# An Antibody Fv Against a TipAS Antibiotic-Recognition Domain

A site built from a loop and neighbouring helices poses a mixed chemical problem: backbone groups, charges and nonpolar surfaces lie close together, and a binder must compensate each for the water it displaces. Here the site belonged to a TipAS antibiotic-recognition domain-containing protein from Staphylococcus pseudintermedius. All structures and outcomes below were computed, and none was measured.

Target sequence: MLFLLLKTIEEQALPIAHPTAEQAFLAHQNWLKHMVPNYSTDYHQQLADLYIQDSRFSAYYKQYAGEQAPYILNKLIKHYT

Starting Fv: VH: QVQLQESGPGLVKPSETLSLTCTVSGFSISSGALHWVRQAPGKGLEWLGVIDSSRNTFYNTPFTSRLTISVDTSKNQFSLKLSSVTAADTAVYYCARTSRMPYYHWGQGTLVTVSS VL: EIVLTQSPDFQSVTPKEKVTITCRASQSVDDDLHWYQQKPDQSPKLLIKHTSTLVSGIPSRFSGSGSGTDFTLTINSLEAEDAATYYCQQFLVYPLTFGQGTKLEIK

Predicted structure:
């Protein structure tokens, strides 16, 4: 679901306030809440930076969700947290 | 090559419904977000609304009660209906598509005059 | 609703001179500010996206800068073909809004 939402944002040039972008944020947030014992918005923001700073993480999102996906994900996390 | 073309009556009587169609060629309208923008003579650009590929619609505040944007995927067209028009609705109407860049694709525009 | 105010409304300019147009937003739009050019009887044309990214095919004499609420479009060496009306647009939040426009004419 998250990968398709990120593709949609890129393919339609949707603004960050679009419901699809909020849905992508909530999907990613919900996934994190299940994967870590103590979710915080600070942790989420740190992870967002990792997606654009570490080539392995950025390449993963690019492969499945499009060339701009890690940057879109970083931007929407920063906007909604 | 993507092309958008507006069509519809150039003259509409006050209190009636303005109805326009935008025909998209070169791509399916199932991709991208589809916008209507207008420009009154000698004035600036005014965003009216958008329909996205999931058919969610968003309208500019002054138009929420009068504006409907819809899609006909079988004809590769999307439409604008603006009810209860007045002379203030006289404008050039543009359809536009966002598809990786904001408003990279525009129609040529069509003038609609609201007059008795 | 985010109001965008451009300055100046109108400017008469000489070819090869530098032109600066400003856009001020009523609240922060981050970098989601775009610039369009519209020539008479034509559709608007995207010049710059996200404040400073030049769109492919647009001459390098066009540039954009700014952030938050204050943005600038610059034409470094004006060409006669640049006579047009220029609009800024915020693409952060619905309703999408445009500035009122800046008309450039050639002396």
């Amino acid at each position: 679901m998250l990968f398709l939402l990120l593709k949609t944002i890129e393919e339609q040039a949707l603004p960050i306030a679009h419901p699809t972008a909020e849905q992508a944020f909530l999907a990613h947030q919900n996934w994190l809440k299940h994967m870590v014992p103590n979710y915080s918005t600070d942790y989420h923001q740190q992870l967002a930076d990792l997606y654009i700073q570490d080539s392995r993480f950025s390449a993963y999102y690019k492969q499945y969700a499009g060339e701009q996906a890690p940057y879109i994900l970083n931007k929407l996390i920063k906007h909604y947290t | 090559q993507v092309q958008l073309q507006e069509s519809g009556p150039g003259l509409v009587k006050p209190s009636e419904t303005l109805s326009l169609t935008c025909t998209v060629s070169g791509f399916s309208i199932s991709s991208g977000a589809l916008h209507w923008v207008r420009q009154a003579p000698g004035k600036g650009l005014e965003w009216l609304g958008v329909i996205d590929s999931s058919r969610n619609t968003f309208y500019n505040t002054p138009f929420t009660s009068r504006l409907t944007i819809s899609v006909d995927t079988s004809k590769n067209q999307f439409s604008l209906k603006l009810s209860s028009v007045t002379a203030a609705d006289t404008a050039v109407y543009y359809c536009a598509r966002t598809s990786r860049m904001p408003y990279y694709h525009w129609g040529q525009g069509t003038l609609v005059t609201v007059s008795s | 609703e985010i109001v965008l105010t451009q300055s100046p409304d109108f400017q008469s300019v000489t070819p090869k001179e530098k032109v600066t147009i400003t856009c001020r937003a009523s609240q922060s739009v981050d970098d989601d500010l775009h610039w369009y050019q519209q020539k008479p009887d034509q559709s608007p044309k995207l010049l710059i996206k996200h404040t400073s990214t030049l769109v492919s095919g647009i001459p390098s004499r066009f540039s954009g800068s700014g952030s938050g609420t204050d943005f600038t479009l610059t034409i470094n060496s004006l060409e006669a073909e640049d006579a047009a009306t220029y609009y800024c647009q915020q693409f952060l939040v619905y309703p999408l809004t445009f500035g009122q426009g800046t008309k450039l004419e050639i002396k």

Binder residues are marked HC (heavy chain) or LC (light chain), and unmarked residues belong to the target. Numbering is sequential along each chain and follows no antibody scheme. A script made each mutant from the parent sequence, the best design up to that point.

## The loop from Ala13 to Pro19 and its flanks

The first mutant, LC V93W, replaced a CDR-L3 valine that rested against Ala17. The predicted verdict on binding was little change, and the parent sequence was kept. The tryptophan spread across Pro15, Ala17, His18 and Pro19, while HC Asp52 lost its hydrogen bond to His18. The gain and the loss may have cancelled.

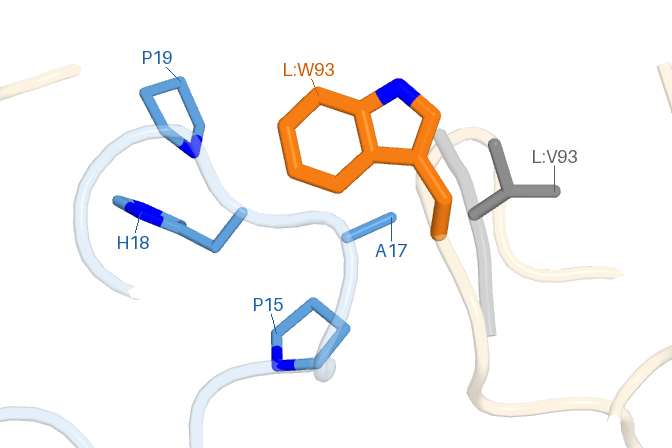
LC V93W, with the old side chain gray, the new one orange, and target Pro15, Ala17, His18 and Pro19 blue. Dashes in these pictures mark polar contacts in a single prediction; only those that persist from model to model count as bonds in the text.

HC F58N/T98R replaced a CDR-H2 ring lying against His18 and Pro19, and a CDR-H3 threonine hydrogen-bonded to the Gln12 backbone. With both present, modelled binding appeared diminished, and the pair was dropped. The complex could not be placed reliably. Lost aromatic packing or crowding by arginine could have been responsible.

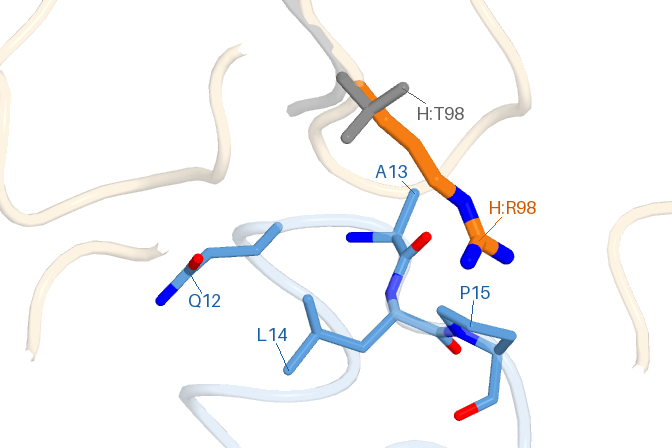
HC T98R, laid onto the parent's pose, beside Gln12, Ala13, Leu14 and Pro15.

HC S99L/LC D31Y changed a CDR-H3 serine that grazed Glu10 through Ala13, and a CDR-L1 aspartate salt-bridged to Lys75. The computed binding outlook was negative, and neither substitution was kept. No dependable structure emerged. Removing a partner of Lys75 was a plausible cost, though it could not be separated from the leucine's added bulk.

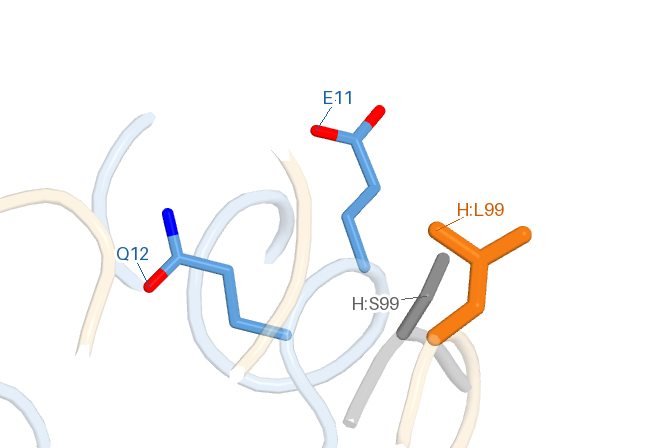
HC S99L beside Glu11 and Gln12.

## The heavy chain near Glu11, Gln12 and Ala13

HC P102V replaced a CDR-H3 proline that only brushed Ala13. In sum, the prediction was an improvement, and the mutant became the parent sequence. Valine made no lasting target contact, but the interface shifted. HC Gly32 gained a backbone-to-backbone hydrogen bond with Glu11, HC Asp52 settled against Gln12, and HC Ser54 hydrogen-bonded to Gln12. Lost were the bonds from HC Asp52 to His18 and from the HC Ser53 backbone to Gln12, along with HC Phe58's contact with Pro19. Proline restricts the backbone, so its removal may have let the heavy chain seat differently.

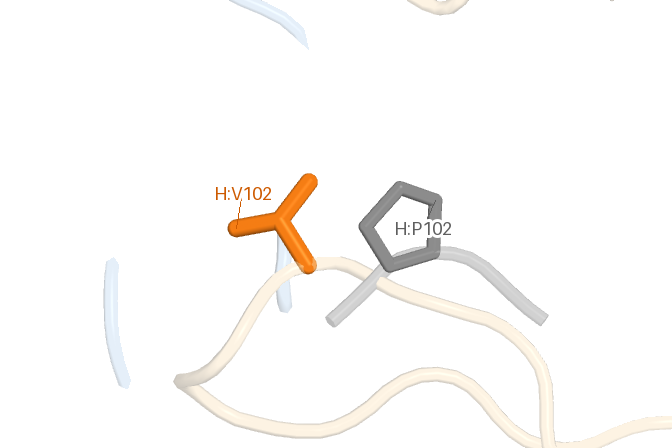
HC P102V, with the old binder laid onto the new pose and no target residue close enough to draw.

HC A33L enlarged a CDR-H1 alanine in glancing contact with Gln12. Bearing this substitution, the binder was predicted to bind far less strongly, and alanine was retained. The mutant's pose was uncertain, but leucine may have crowded the close backbone approach of the adjacent HC Gly32.

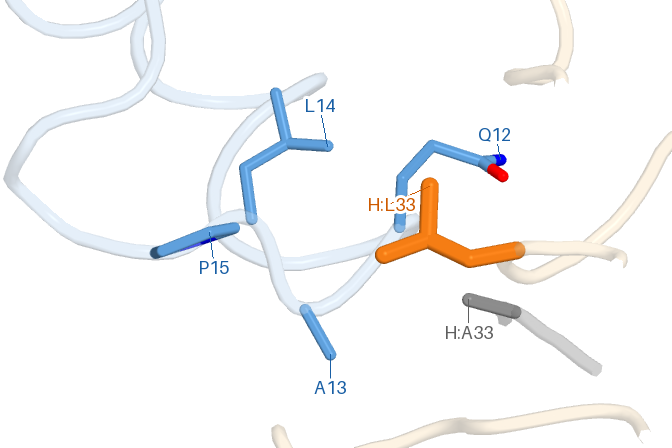
HC A33L beside Gln12, Ala13, Leu14 and Pro15.

## CDR-L3 and CDR-H3 along the target loop

LC L92F altered a leucine whose backbone hydrogen-bonded to those of Ile16 and Ala17 while its side chain lay against His79. For this mutant, binding was expected to be far weaker than that of the parent sequence, which stood. Modelling yielded no trustworthy arrangement. A broad, rigid ring may not have fitted where the backbones paired.

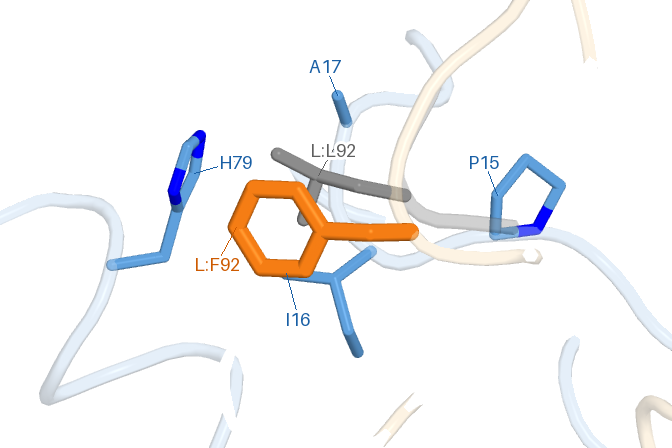
LC L92F beside Pro15, Ile16, Ala17 and His79.

HC T98M replaced a threonine that by now only skimmed Ala13. The computed verdict was that binding held about steady, and threonine stayed. Methionine packed against Ala13, but LC Leu92 lost its backbone bond with Ile16, possibly offsetting the added nonpolar contact.

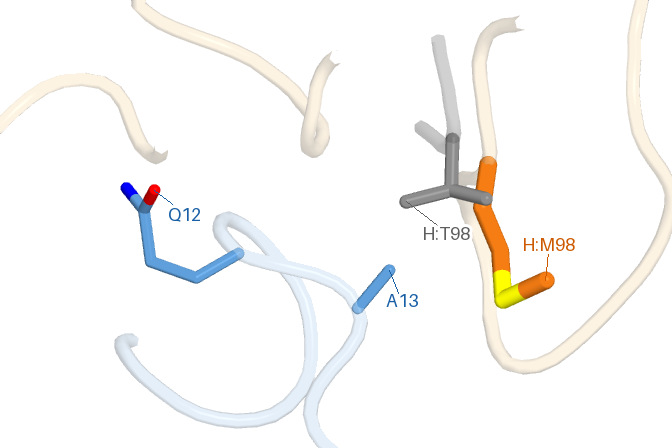
HC T98M beside Gln12 and Ala13.

LC Y94H exchanged a CDR-L3 tyrosine that covered Pro15 and His18. In the presence of histidine, predicted binding was diminished, and the substitution was discarded. The new ring kept Pro15 but lost His18, and the backbone bond between LC Leu92 and Ile16 also disappeared. The smaller, more polar imidazole probably could not span the same surface.

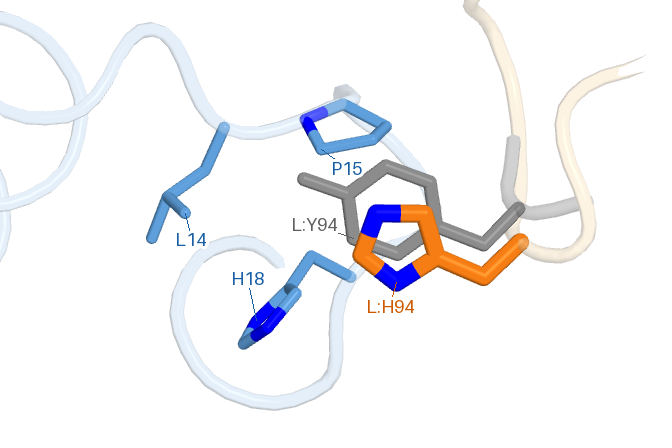
LC Y94H beside Leu14, Pro15 and His18.

## Around Gln12 and Pro15

HC D52Q replaced the CDR-H2 aspartate lying against Gln12. The modelled binding outlook was positive, and the substitution was carried forward. Glutamine touched Gln12 and Leu14 only lightly, while HC Ser31 gained contact with Glu11. These contacts explained little, although removing a negative charge near Glu10 and Glu11 may have eased repulsion or the cost of shedding water.

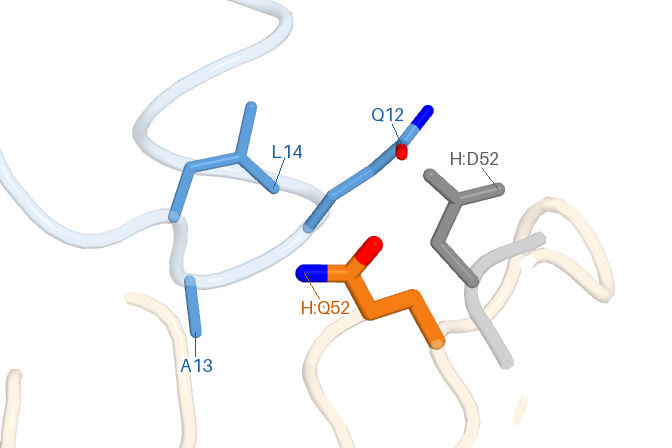
HC D52Q beside Gln12, Ala13 and Leu14.

LC F91Y added a hydroxyl to a CDR-L3 ring that sat against Pro15. The result was a predicted improvement, and tyrosine entered the parent sequence. It preserved the Pro15 packing and formed a hydrogen bond to the Ala13 backbone, although HC Ser31 lost its contact with Glu11. The ring was probably already positioned to deliver a hydroxyl at little conformational cost.

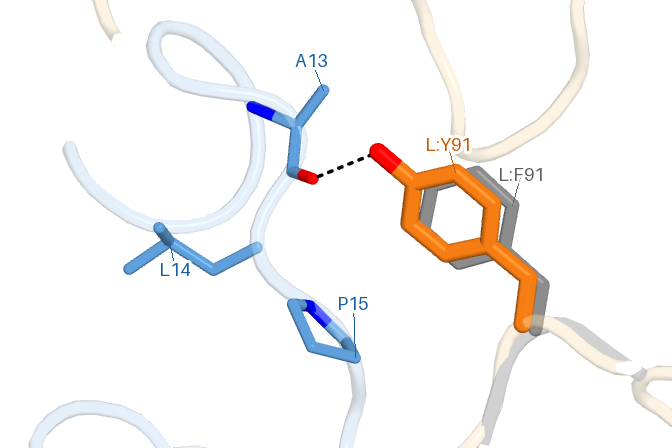
LC F91Y beside Ala13, Leu14 and Pro15.

HC S53Q/LC Y94H changed a CDR-H2 serine at the fringe of Glu11 and Gln12, together with the tyrosine over Pro15 and His18. Carrying both, the binder was computed to bind far less strongly, and the mutant was set aside. Its binding geometry was unresolved. The histidine had been unfavorable alone, but in an earlier parent sequence, so the glutamine's share remained unclear.

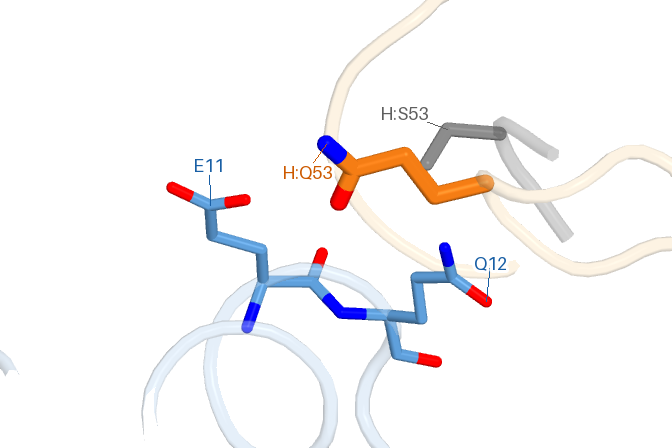
HC S53Q, laid onto the parent's pose, beside Glu11 and Gln12.

## CDR-H3 and the light chain by the Gln68 to His79 stretch

HC Y103F removed the hydroxyl from a CDR-H3 tyrosine with no persistent target contact. Binding was expected to be weaker than that of the parent sequence, so tyrosine remained. Phenylalanine made no such contact either, leaving the result unexplained. The hydroxyl may have supported the antibody's own structure.

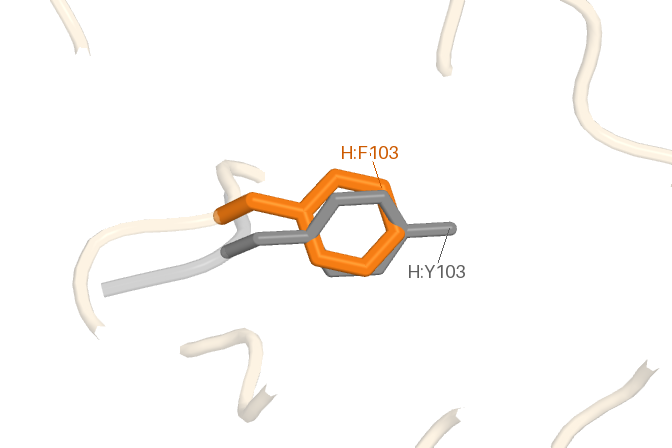
HC Y103F, with no target residue close enough to draw.

LC D30S shortened a CDR-L1 aspartate that both hydrogen-bonded to His79 and lay against it. The predicted verdict was greatly worsened binding, and aspartate was kept. Serine held no stable target contact, and packing was also lost between HC Met101 and Lys75 and between LC Leu92 and Ile16. The carboxylate may therefore have steadied a wider part of the interface.

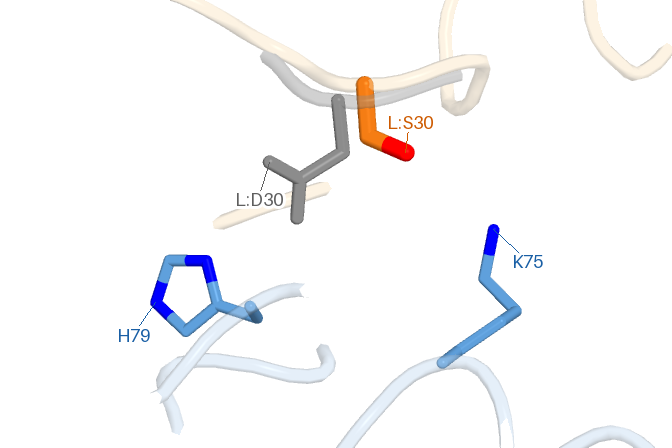
LC D30S beside Lys75 and His79.

LC L92M replaced the leucine that paired with the Ile16 and Ala17 backbones and now packed against both Ile16 and His79. With methionine present, modelled binding appeared essentially unaffected, and the parent sequence stood. The backbone bonds and His79 contact survived, while the Ile16 packing did not. A flexible nonpolar chain of similar volume seemed an adequate substitute.

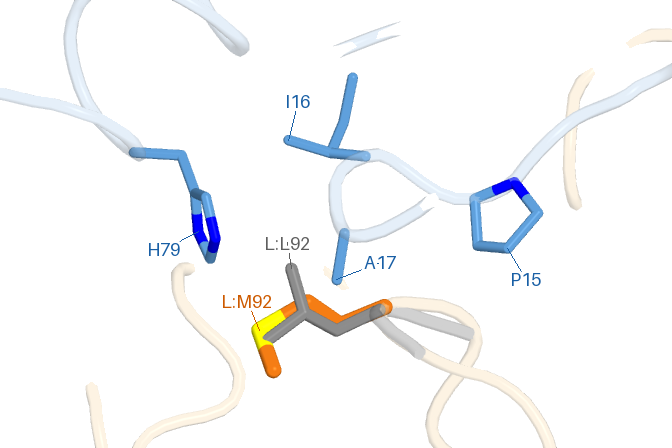
LC L92M beside Pro15, Ile16, Ala17 and His79.

LC L92S put a small polar residue in place of the same leucine, next to Ile16, Ala17 and His79. The computed binding outlook was strongly negative, and leucine again stayed. No reliable pose was found. Taken with phenylalanine and methionine, serine suggested that the backbone pairing needed a nonpolar side chain of intermediate size.

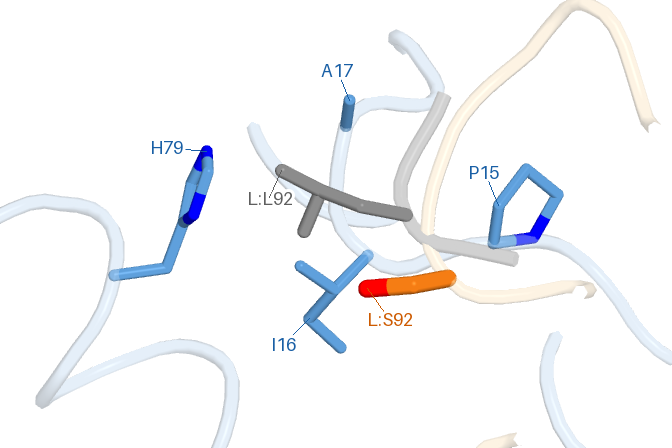
LC L92S beside Pro15, Ile16, Ala17 and His79.

HC S30T/R100K changed a CDR-H1 serine with no sustained target contact and a CDR-H3 arginine that, although originally salt-bridged to Glu10 and Glu11, now rested against Gln68. Overall, the prediction was an improvement, and both substitutions were adopted. Threonine likewise did not engage the target, and lysine kept the Gln68 contact. The contacts did not explain the gain, and neither substitution could be credited alone.

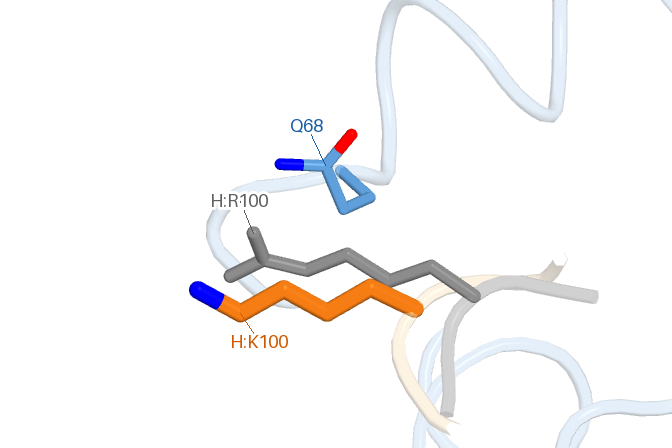
HC R100K beside Gln68.

## The interface as a whole

The best design combined HC S30T/D52Q/R100K/P102V with LC F91Y. It was predicted to bind far better than the starting Fv, and its interface was modelled with confidence.

Final Fv: VH: QVQLQESGPGLVKPSETLSLTCTVSGFSITSGALHWVRQAPGKGLEWLGVIQSSRNTFYNTPFTSRLTISVDTSKNQFSLKLSSVTAADTAVYYCARTSKMVYYHWGQGTLVTVSS VL: EIVLTQSPDFQSVTPKEKVTITCRASQSVDDDLHWYQQKPDQSPKLLIKHTSTLVSGIPSRFSGSGSGTDFTLTINSLEAEDAATYYCQQYLVYPLTFGQGTKLEIK

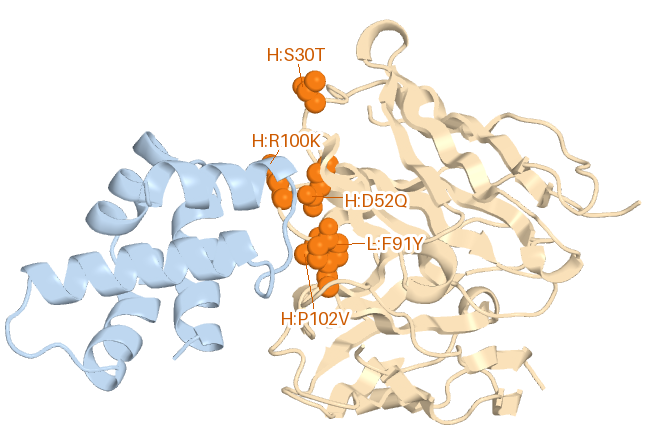
The final complex, with the target pale blue, the binder pale orange, and side chains that differ from the start as orange spheres.

The predictions favored a binder that recognized the target's backbone: HC Gly32 paired with Glu11, LC Tyr91 bonded to Ala13, and LC Leu92 paired with Ile16 and Ala17. Around these bonds they favored tyrosines at LC 91 and LC 94 against Pro15, and leucine or methionine at LC 92, with LC Val93 on Ala17 and HC Met101 on Ile16. An acidic CDR-L1 held the helix, LC Asp30 meeting His79 while LC Asp31 and LC Asp32 bridged to Lys75. In the heavy chain, the preferences were neutral glutamine at HC 52, small alanine at HC 33, valine over proline at HC 102, tyrosine at HC 103, and HC Thr30 and HC Lys100 as a pair.

The predictions argued against bulk at HC 33, phenylalanine or serine at LC 92, histidine at LC 94, and loss of the LC Asp30 carboxylate. Extra packing at LC 93 or HC 98 came with a lost hydrogen bond elsewhere and brought no predicted benefit.